# Side-chain swaps in a nanobody modelled against an Arcella intermedia glutaredoxin domain

The starting design was a 115-residue nanobody (VHH), placed against a glutaredoxin domain-containing protein from Arcella intermedia. All structures and binding outcomes described here came from computation, not experiment.

Target sequence: MTSPDSFIQETLNAHPVVVFSKSWCGYCTRVKGLFTKIGVTYHDVDLEKVSNGSGIQQTLKKMTGQSTVPSVWIGKKFVGGCDDTHRLHSNGKLKELLQNAQVSSNL

Starting nanobody: QVQLQESGGGLVQPGGSLRLSCAASGSVFSRAQYGWYRQPPGKQREWVATISRGGYTMYADSVKGRFAISRDNAKNTVYLQMNDLKPEDTAVYYCNAFVGVDDSWGQGTQVTVSS

Modelled complex:
Amino acid sequence: MTSPDSFIQETLNAHPVVVFSKSWCGYCTRVKGLFTKIGVTYHDVDLEKVSNGSGIQQTLKKMTGQSTVPSVWIGKKFVGGCDDTHRLHSNGKLKELLQNAQVSSNL
Amino acid sequence: QVQLQESGGGLVQPGGSLRLSCAASGSVFSRAQYGWYRQPPGKQREWVATISRGGYTMYADSVKGRFAISRDNAKNTVYLQMNDLKPEDTAVYYCNAFVGVDDSWGQGTQVTVSS
């Protein structure tokens, strides 16, 4: 049984782009749609399907100060939620963040 | 907006220790997440460690157990304690601050591990 801390670290180490999400969440759908549109491969963690998803979400809150989904991570950096990610995109800074994480995109 | 200045690099023998410092200037130190990255000779920049605004730390597998990142919010400073240094740790080490939409980098400090 993997602790929430270990699960999060292993996930972020294994995948340069991670979205912690819930399947019913419209903001989660929107941010995943952005990544798909710009050709970014991302790893989706559905907090309602993984073991101890509530513990993982509480740990993400301790780490970031944000308790909500989506929780978007690029290159080990916490980007924020849906609005934060779209704001980075509109500023051109999402491209830079992805490049620094060595992630391919259509940007 | 955030200015970062690294210090503490130098030449050290294998097995030795160094402590890097990253002095941050600007208005929002306590709300930022910080990281250390390094660029070995002839290679791309790679992630070393992260510390969140709440103090949660993460490390690359290659440095786990040997390196420790910390922050002192009163001094606006981030540290990287590097122990049991190996020749493969030779690199320019960069401090990074990420706050909102701002992704800020220092100029780097050279660490050389050589006998």

Residues are numbered sequentially along each chain, not by an antibody scheme. The binder's CDR2 lay against target helices bearing Asp5, Gln9, Leu12, Met63 and Thr64. Its CDR1 residue Gln33 met a target strand at Lys77 and Phe78. CDR3 covered the same strand and reached the target's helical Arg87, Leu88, Lys93 and Leu97, while framework residues Arg45 and Trp47 touched target loops.

Every swap was made in the binder, and each design was built on and compared with the incumbent, the best design up to that point.

## Design 1: p.Gly54Asn

Versus the starting design, the p.Gly54Asn variant was predicted to be a far stronger binder. Gly54, in CDR2, had only grazed target Lys62 and Met63, whereas asparagine hydrogen-bonded to the Lys62 backbone. A small polar side chain probably suited the exposed backbone near this helix end. The swap was carried forward.

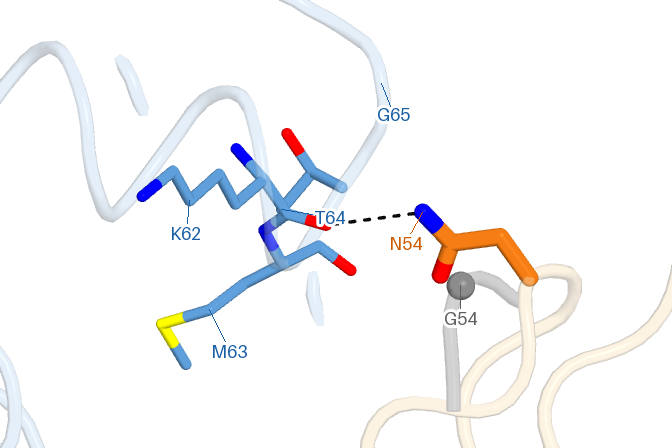
Close-up of p.Gly54Asn, with the old residue in gray, the new side chain in orange and target Lys62, Met63, Thr64 and Gly65 in blue. Each close-up shows one of several predicted models, with close polar atoms joined by dashes; the text counts only contacts that most of the models share.

## Design 2: p.Ser52Thr and p.Tyr59Leu

The predicted complex bearing p.Ser52Thr and p.Tyr59Leu, both in CDR2, was about as tight as the incumbent's. Threonine kept serine's hydrogen bond to the target Met63 backbone and packed against that residue. Tyr59 had only brushed target Gln9, and leucine made no lasting contact. Binder Arg53 and Phe98 added contacts with target Thr64 and Leu88, respectively, without net benefit. Neither swap was kept.

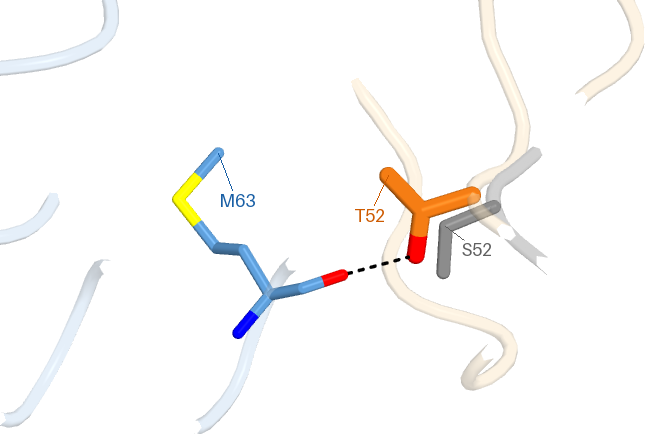
Close-up of p.Ser52Thr with target Met63.

## Design 3: p.Met58Tyr and p.Asn96Trp

With p.Met58Tyr and p.Asn96Trp, predicted recognition of the target deteriorated sharply. Met58 in CDR2 had rested on target Gln9 and Leu12, and Asn96 in CDR3 had hydrogen-bonded to target Lys77. The variant could not be placed reliably, so its contacts were unknown. Either bulky ring might have crowded the interface, and both swaps were dropped.

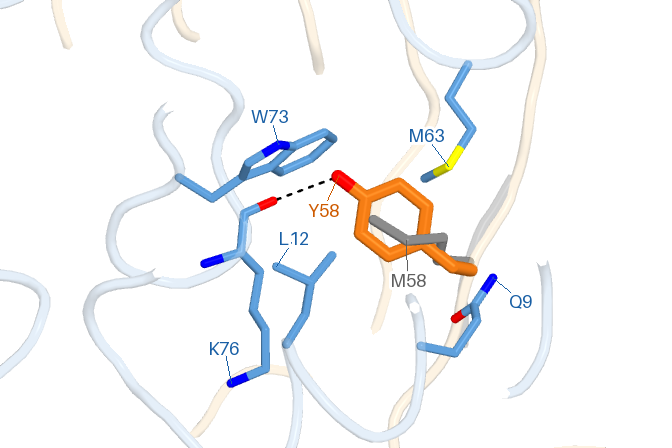
Close-up of p.Met58Tyr with target Gln9, Leu12, Met63, Trp73 and Lys76.

## Design 4: p.Met58Ile and p.Gly100Met

The swaps p.Met58Ile and p.Gly100Met greatly diminished modelled binding. Isoleucine, shorter and branched, still touched target Gln9 but no longer Leu12. In CDR3, Gly100 had skimmed target Leu88, and methionine found no stable partner. Binder Val101 also lost target Arg87, and new contacts elsewhere, with target Asn13 and Lys77, did not compensate. Poorer fit at 58 or lost backbone freedom at 100 could have been responsible. The incumbent stood.

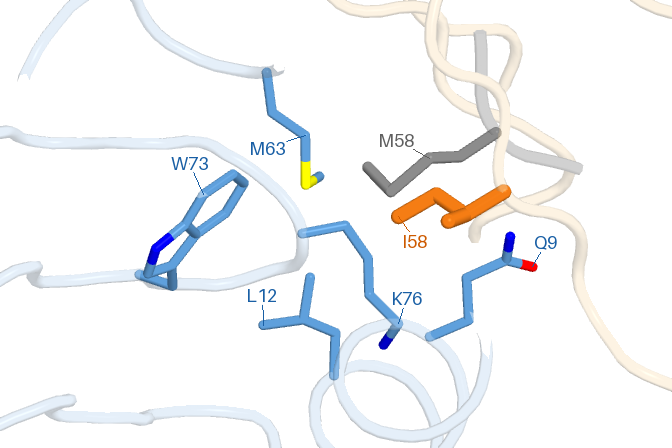
Close-up of p.Met58Ile with target Gln9, Leu12, Met63, Trp73 and Lys76.

## Design 5: p.Tyr56Lys

Variant p.Tyr56Lys behaved in the model as a severely compromised binder. Tyr56, in CDR2, had hydrogen-bonded to target Asp5 and Gln9 while packing against Asp5 and Met63. Lysine might in principle pair with the aspartate, but no dependable binding arrangement emerged. A flexible charged chain apparently could not replace the broad ring, and tyrosine stayed.

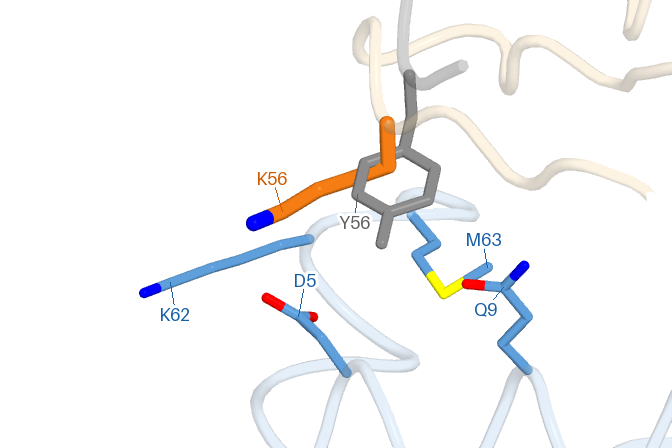
Close-up of p.Tyr56Lys with target Asp5, Gln9, Lys62 and Met63.

## Design 6: p.Asp103Tyr

The prediction suggested that p.Asp103Tyr bound far less strongly than the incumbent. Asp103, in CDR3, had formed a salt bridge with target Lys77, packed against Leu97 and hydrogen-bonded to Asn100. The variant's position on the target was uncertain. Losing the negative charge, adding bulk, or both may have disrupted this cluster. The swap was discarded.

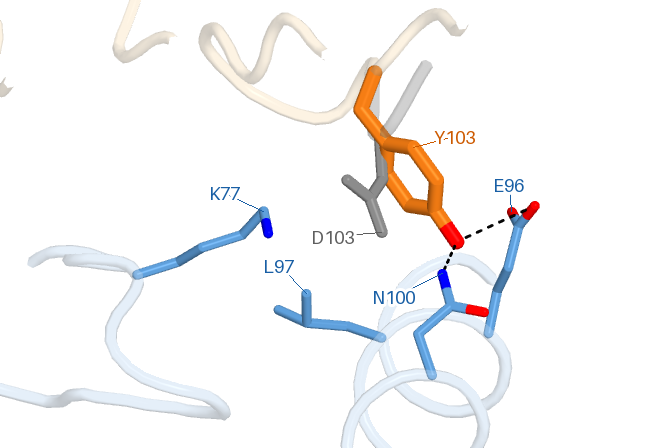
Close-up of p.Asp103Tyr with target Lys77, Glu96, Leu97 and Asn100.

## Design 7: p.Phe98Met

Versus the incumbent, p.Phe98Met was predicted to be the weaker binder. Like the phenylalanine, methionine at this CDR3 position packed against target Lys77 and Leu97, and it also touched Val79. Further contacts appeared elsewhere, including a salt bridge from binder Asp102 to target Lys93. The contacts therefore did not explain the decline, although a rigid ring may fill this largely nonpolar patch better. Phe98 was retained.

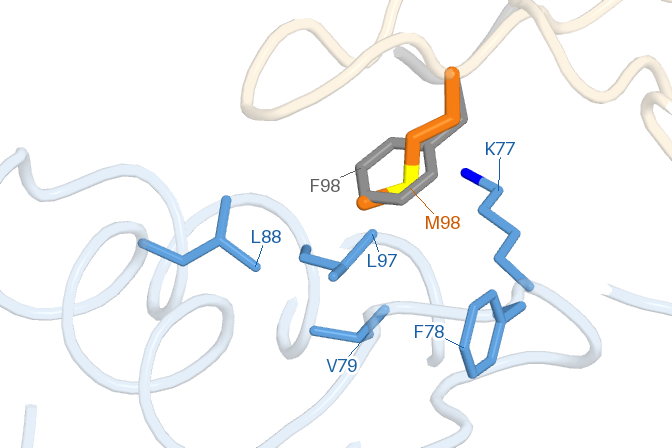
Close-up of p.Phe98Met with target Lys77, Phe78, Val79, Leu88 and Leu97.

## Design 8: p.Asp103Phe

The computed complex bearing p.Asp103Phe was much looser than the incumbent's. The swap removed the aspartate that had engaged target Lys77, Leu97 and Asn100, and the model settled on no trustworthy placement. Rings with and without a hydroxyl had now fared alike, suggesting a preference for a small acidic side chain. Asp103 remained.

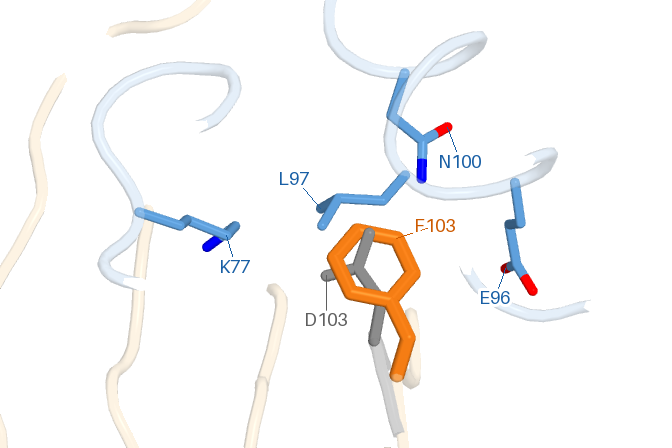
Close-up of p.Asp103Phe with target Lys77, Glu96, Leu97 and Asn100.

## Design 9: p.Asn96Asp and p.Asp102Tyr

With p.Asn96Asp and p.Asp102Tyr, both in CDR3, predicted recognition improved. At 96, the hydrogen bond to target Lys77 became a salt bridge with almost no change in side-chain size. At 102, neither the incumbent's aspartate nor the new tyrosine held a consistent target contact. The added charge pairing was a plausible cause, but neither swap was tested alone. Both were carried forward.

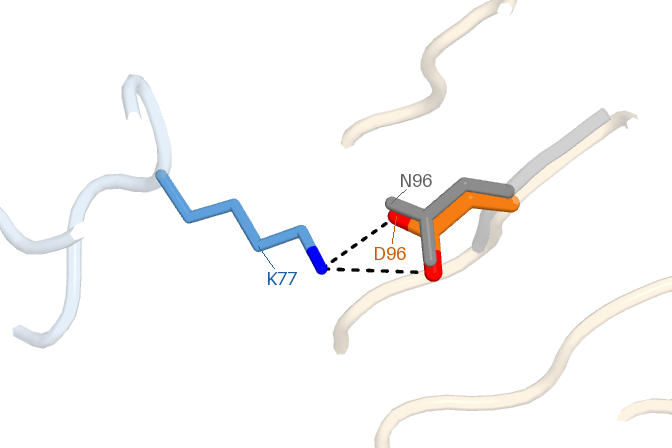
Close-up of p.Asn96Asp with target Lys77.

## Design 10: p.Tyr56Phe and p.Gly100Arg

The pair p.Tyr56Phe and p.Gly100Arg diminished modelled binding. Phenylalanine packed against target Asp5, Thr59 and Met63 but lost tyrosine's hydrogen bonds to Asp5 and Gln9. Arginine, replacing a glycine that had scarcely met target Leu88, brought positive charge close to target Arg87. Binder Gln33 also lost its packing on target Phe78 and gained a hydrogen bond to the Lys76 backbone. Missing hydrogen bonds, charge repulsion or both could explain the result. Neither swap was kept.

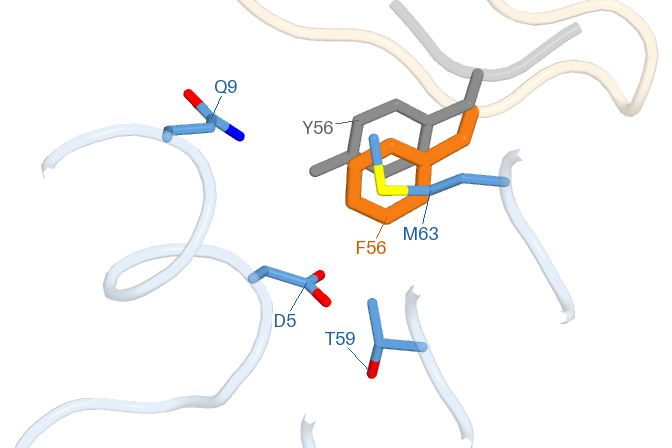
Close-up of p.Tyr56Phe with target Asp5, Gln9, Thr59 and Met63.

## Design 11: p.Tyr56Trp

Variant p.Tyr56Trp behaved in the model as a binder roughly equivalent to the incumbent. Tryptophan preserved a hydrogen bond to target Asp5 and the packing on Asp5 and Met63, but lay against Gln9 instead of hydrogen-bonding to it. The variants at 56 were thus consistent with a preference for an aromatic ring carrying a hydrogen-bond donor. Tyrosine stayed.

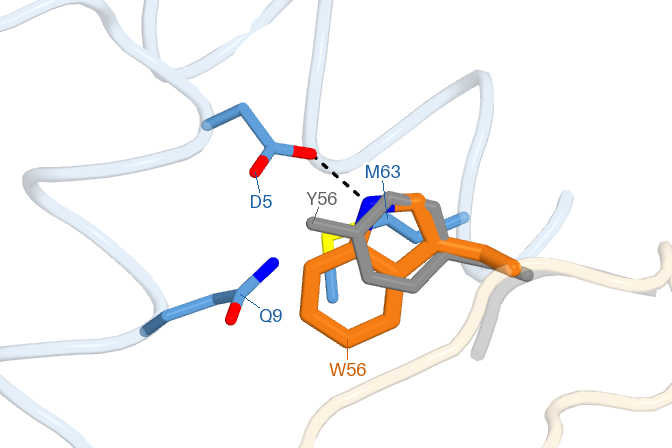
Close-up of p.Tyr56Trp with target Asp5, Gln9 and Met63.

## Design 12: p.Thr57Ser

The prediction suggested that p.Thr57Ser bound about as strongly as the incumbent. Both side chains at this CDR2 position made only glancing contact with target Gln9, so the lost methyl group probably contributed little. The incumbent was unchanged.

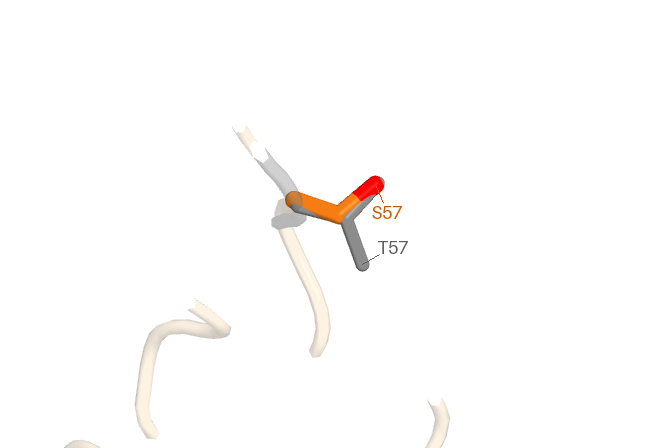
Close-up of p.Thr57Ser, with no target residue near enough to be drawn.

## Design 13: p.Gln33Arg

Versus the incumbent, p.Gln33Arg was predicted to be a much weaker binder. Gln33, in CDR1, had packed against target Lys77 and Phe78 and hydrogen-bonded to the Phe78 backbone. The variant yielded no reliable complex. A longer, positive side chain was probably unwelcome beside target Lys76 and Lys77, and the swap was dropped.

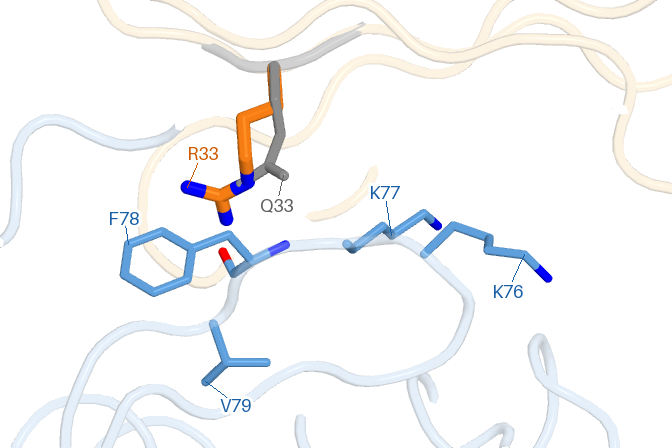
Close-up of p.Gln33Arg, laid onto the earlier design's pose, with target Lys76, Lys77, Phe78 and Val79.

## Design 14: p.Ser52Leu

The predicted complex bearing p.Ser52Leu was far tighter than the incumbent's. Leucine gave up serine's hydrogen bond to the target Met63 backbone and instead packed against Met63 and Trp73. It probably filled a hydrophobic recess that serine and threonine were too short to span.

The framework contacts shifted too. Binder Tyr37 gained a hydrogen bond to target Lys77, binder Trp47 packed against target Asn13, and binder Arg45 moved its hydrogen bond with target Asn100 to that residue's backbone. The swap was carried forward.

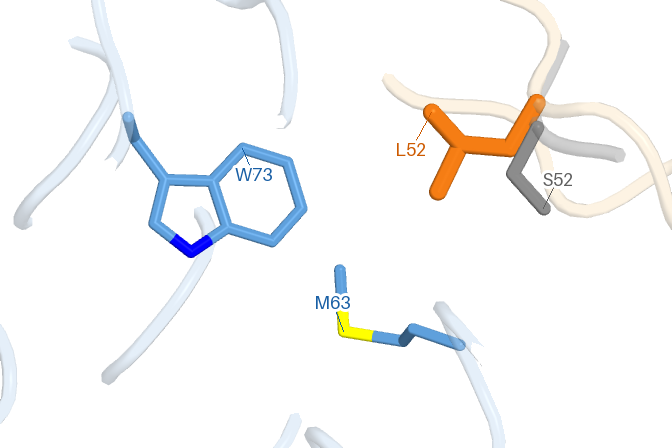
Close-up of p.Ser52Leu with target Met63 and Trp73.

## Design 15: p.Asp96Glu and p.Val101Tyr

With p.Asp96Glu and p.Val101Tyr, predicted recognition deteriorated greatly. Glutamate kept the salt bridge to target Lys77, but binder Asp103 lost its own, and binder Gln33 stopped packing there. At 101 in CDR3, tyrosine retained valine's contacts with target Leu88 and Lys93 but not Arg87, and binder Phe98 lost target Leu88. Either larger side chain may have displaced its neighbors. Both swaps were discarded.

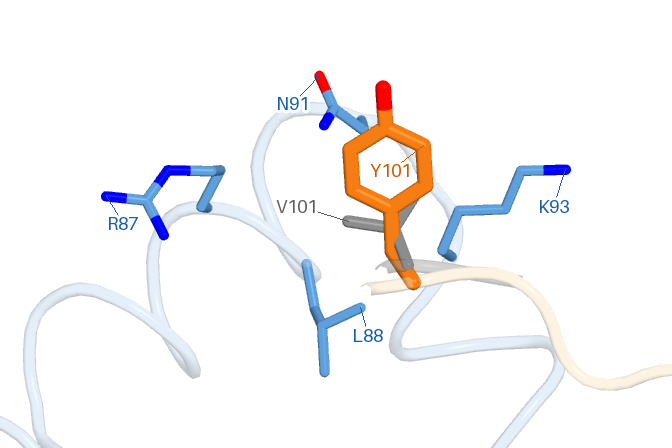
Close-up of p.Val101Tyr with target Arg87, Leu88, Asn91 and Lys93.

## Design 16: p.Asn54Lys

The swap p.Asn54Lys left modelled binding essentially unaffected. Asparagine had hydrogen-bonded to the backbone of target Lys62 and Met63, whereas lysine lay against target Thr64 and Gly65. The earlier gain over glycine may therefore have reflected having a side chain in contact here more than any particular hydrogen bond. Asn54 was retained.

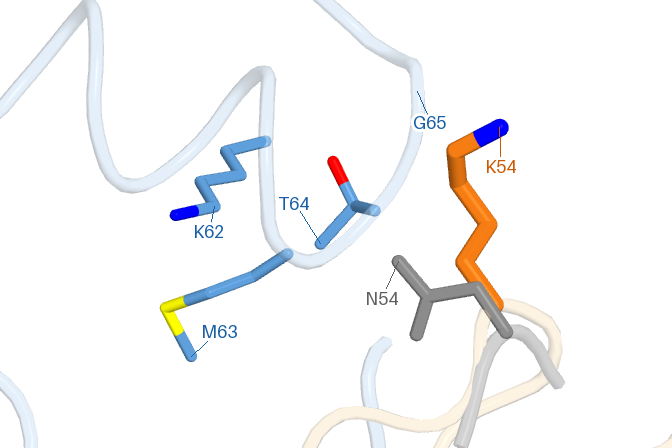
Close-up of p.Asn54Lys with target Lys62, Met63, Thr64 and Gly65.

## Design 17: p.Asp96Trp and p.Val101Asn

The variant carrying p.Asp96Trp and p.Val101Asn behaved in the model as a badly compromised binder. Tryptophan packed against target Lys77 but could not form the salt bridge. Where valine had packed against target Arg87, Leu88 and Lys93, polar asparagine merely brushed them and Asn91. Binder Gln33 and Tyr37 lost contacts with target Lys77, and binder Arg45 lost its hydrogen bond to target Gln102. The two swaps' contributions could not be separated, and neither was kept.

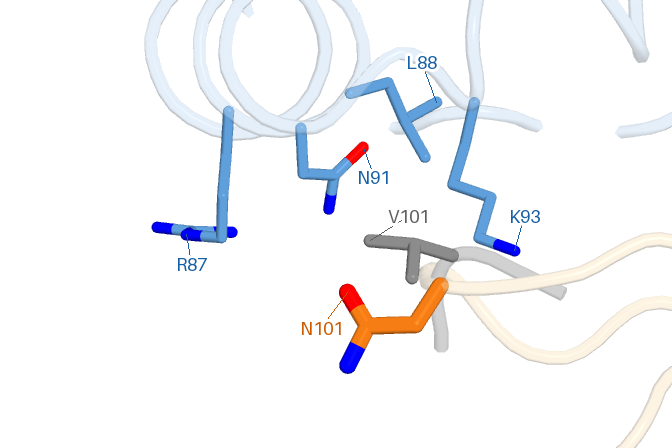
Close-up of p.Val101Asn with target Arg87, Leu88, Asn91 and Lys93.

## The best design and what the target favored

The best design overall was design 14, which carried p.Ser52Leu, p.Gly54Asn, p.Asn96Asp and p.Asp102Tyr. It was predicted to bind far more strongly than the starting nanobody, with a confidently modelled interface in which binder Tyr102 now rested on target Lys93.

Final nanobody: QVQLQESGGGLVQPGGSLRLSCAASGSVFSRAQYGWYRQPPGKQREWVATILRNGYTMYADSVKGRFAISRDNAKNTVYLQMNDLKPEDTAVYYCDAFVGVYDSWGQGTQVTVSS

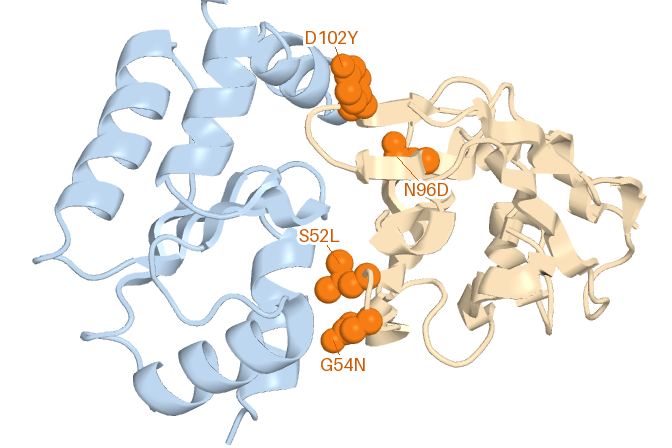
The whole final complex, with the target in pale blue, the binder in pale orange and the side chains that differ from the start as orange spheres.

The predictions favored a binder that surrounded target Lys77 with short acidic side chains at 96 and 103, supported by neutral Gln33 and Tyr37. Beside these, they favored phenylalanine at 98 against target Leu88 and Leu97, and a compact nonpolar valine at 101. In CDR2, they favored leucine at 52 against target Met63 and Trp73, asparagine or lysine over glycine at 54, tyrosine or tryptophan at 56 beside target Asp5 and Gln9, and methionine at 58 reaching target Leu12.

The predictions disfavored arginine at 33, lysine at 56, methionine at 98 and aromatic rings at 103, each tested alone. The preferences at 58, 96, 100 and 101 rested on paired swaps and were less certain. With that caveat, the models argued for keeping Gly100 and avoiding extra bulk or positive charge around target Lys77 and Arg87.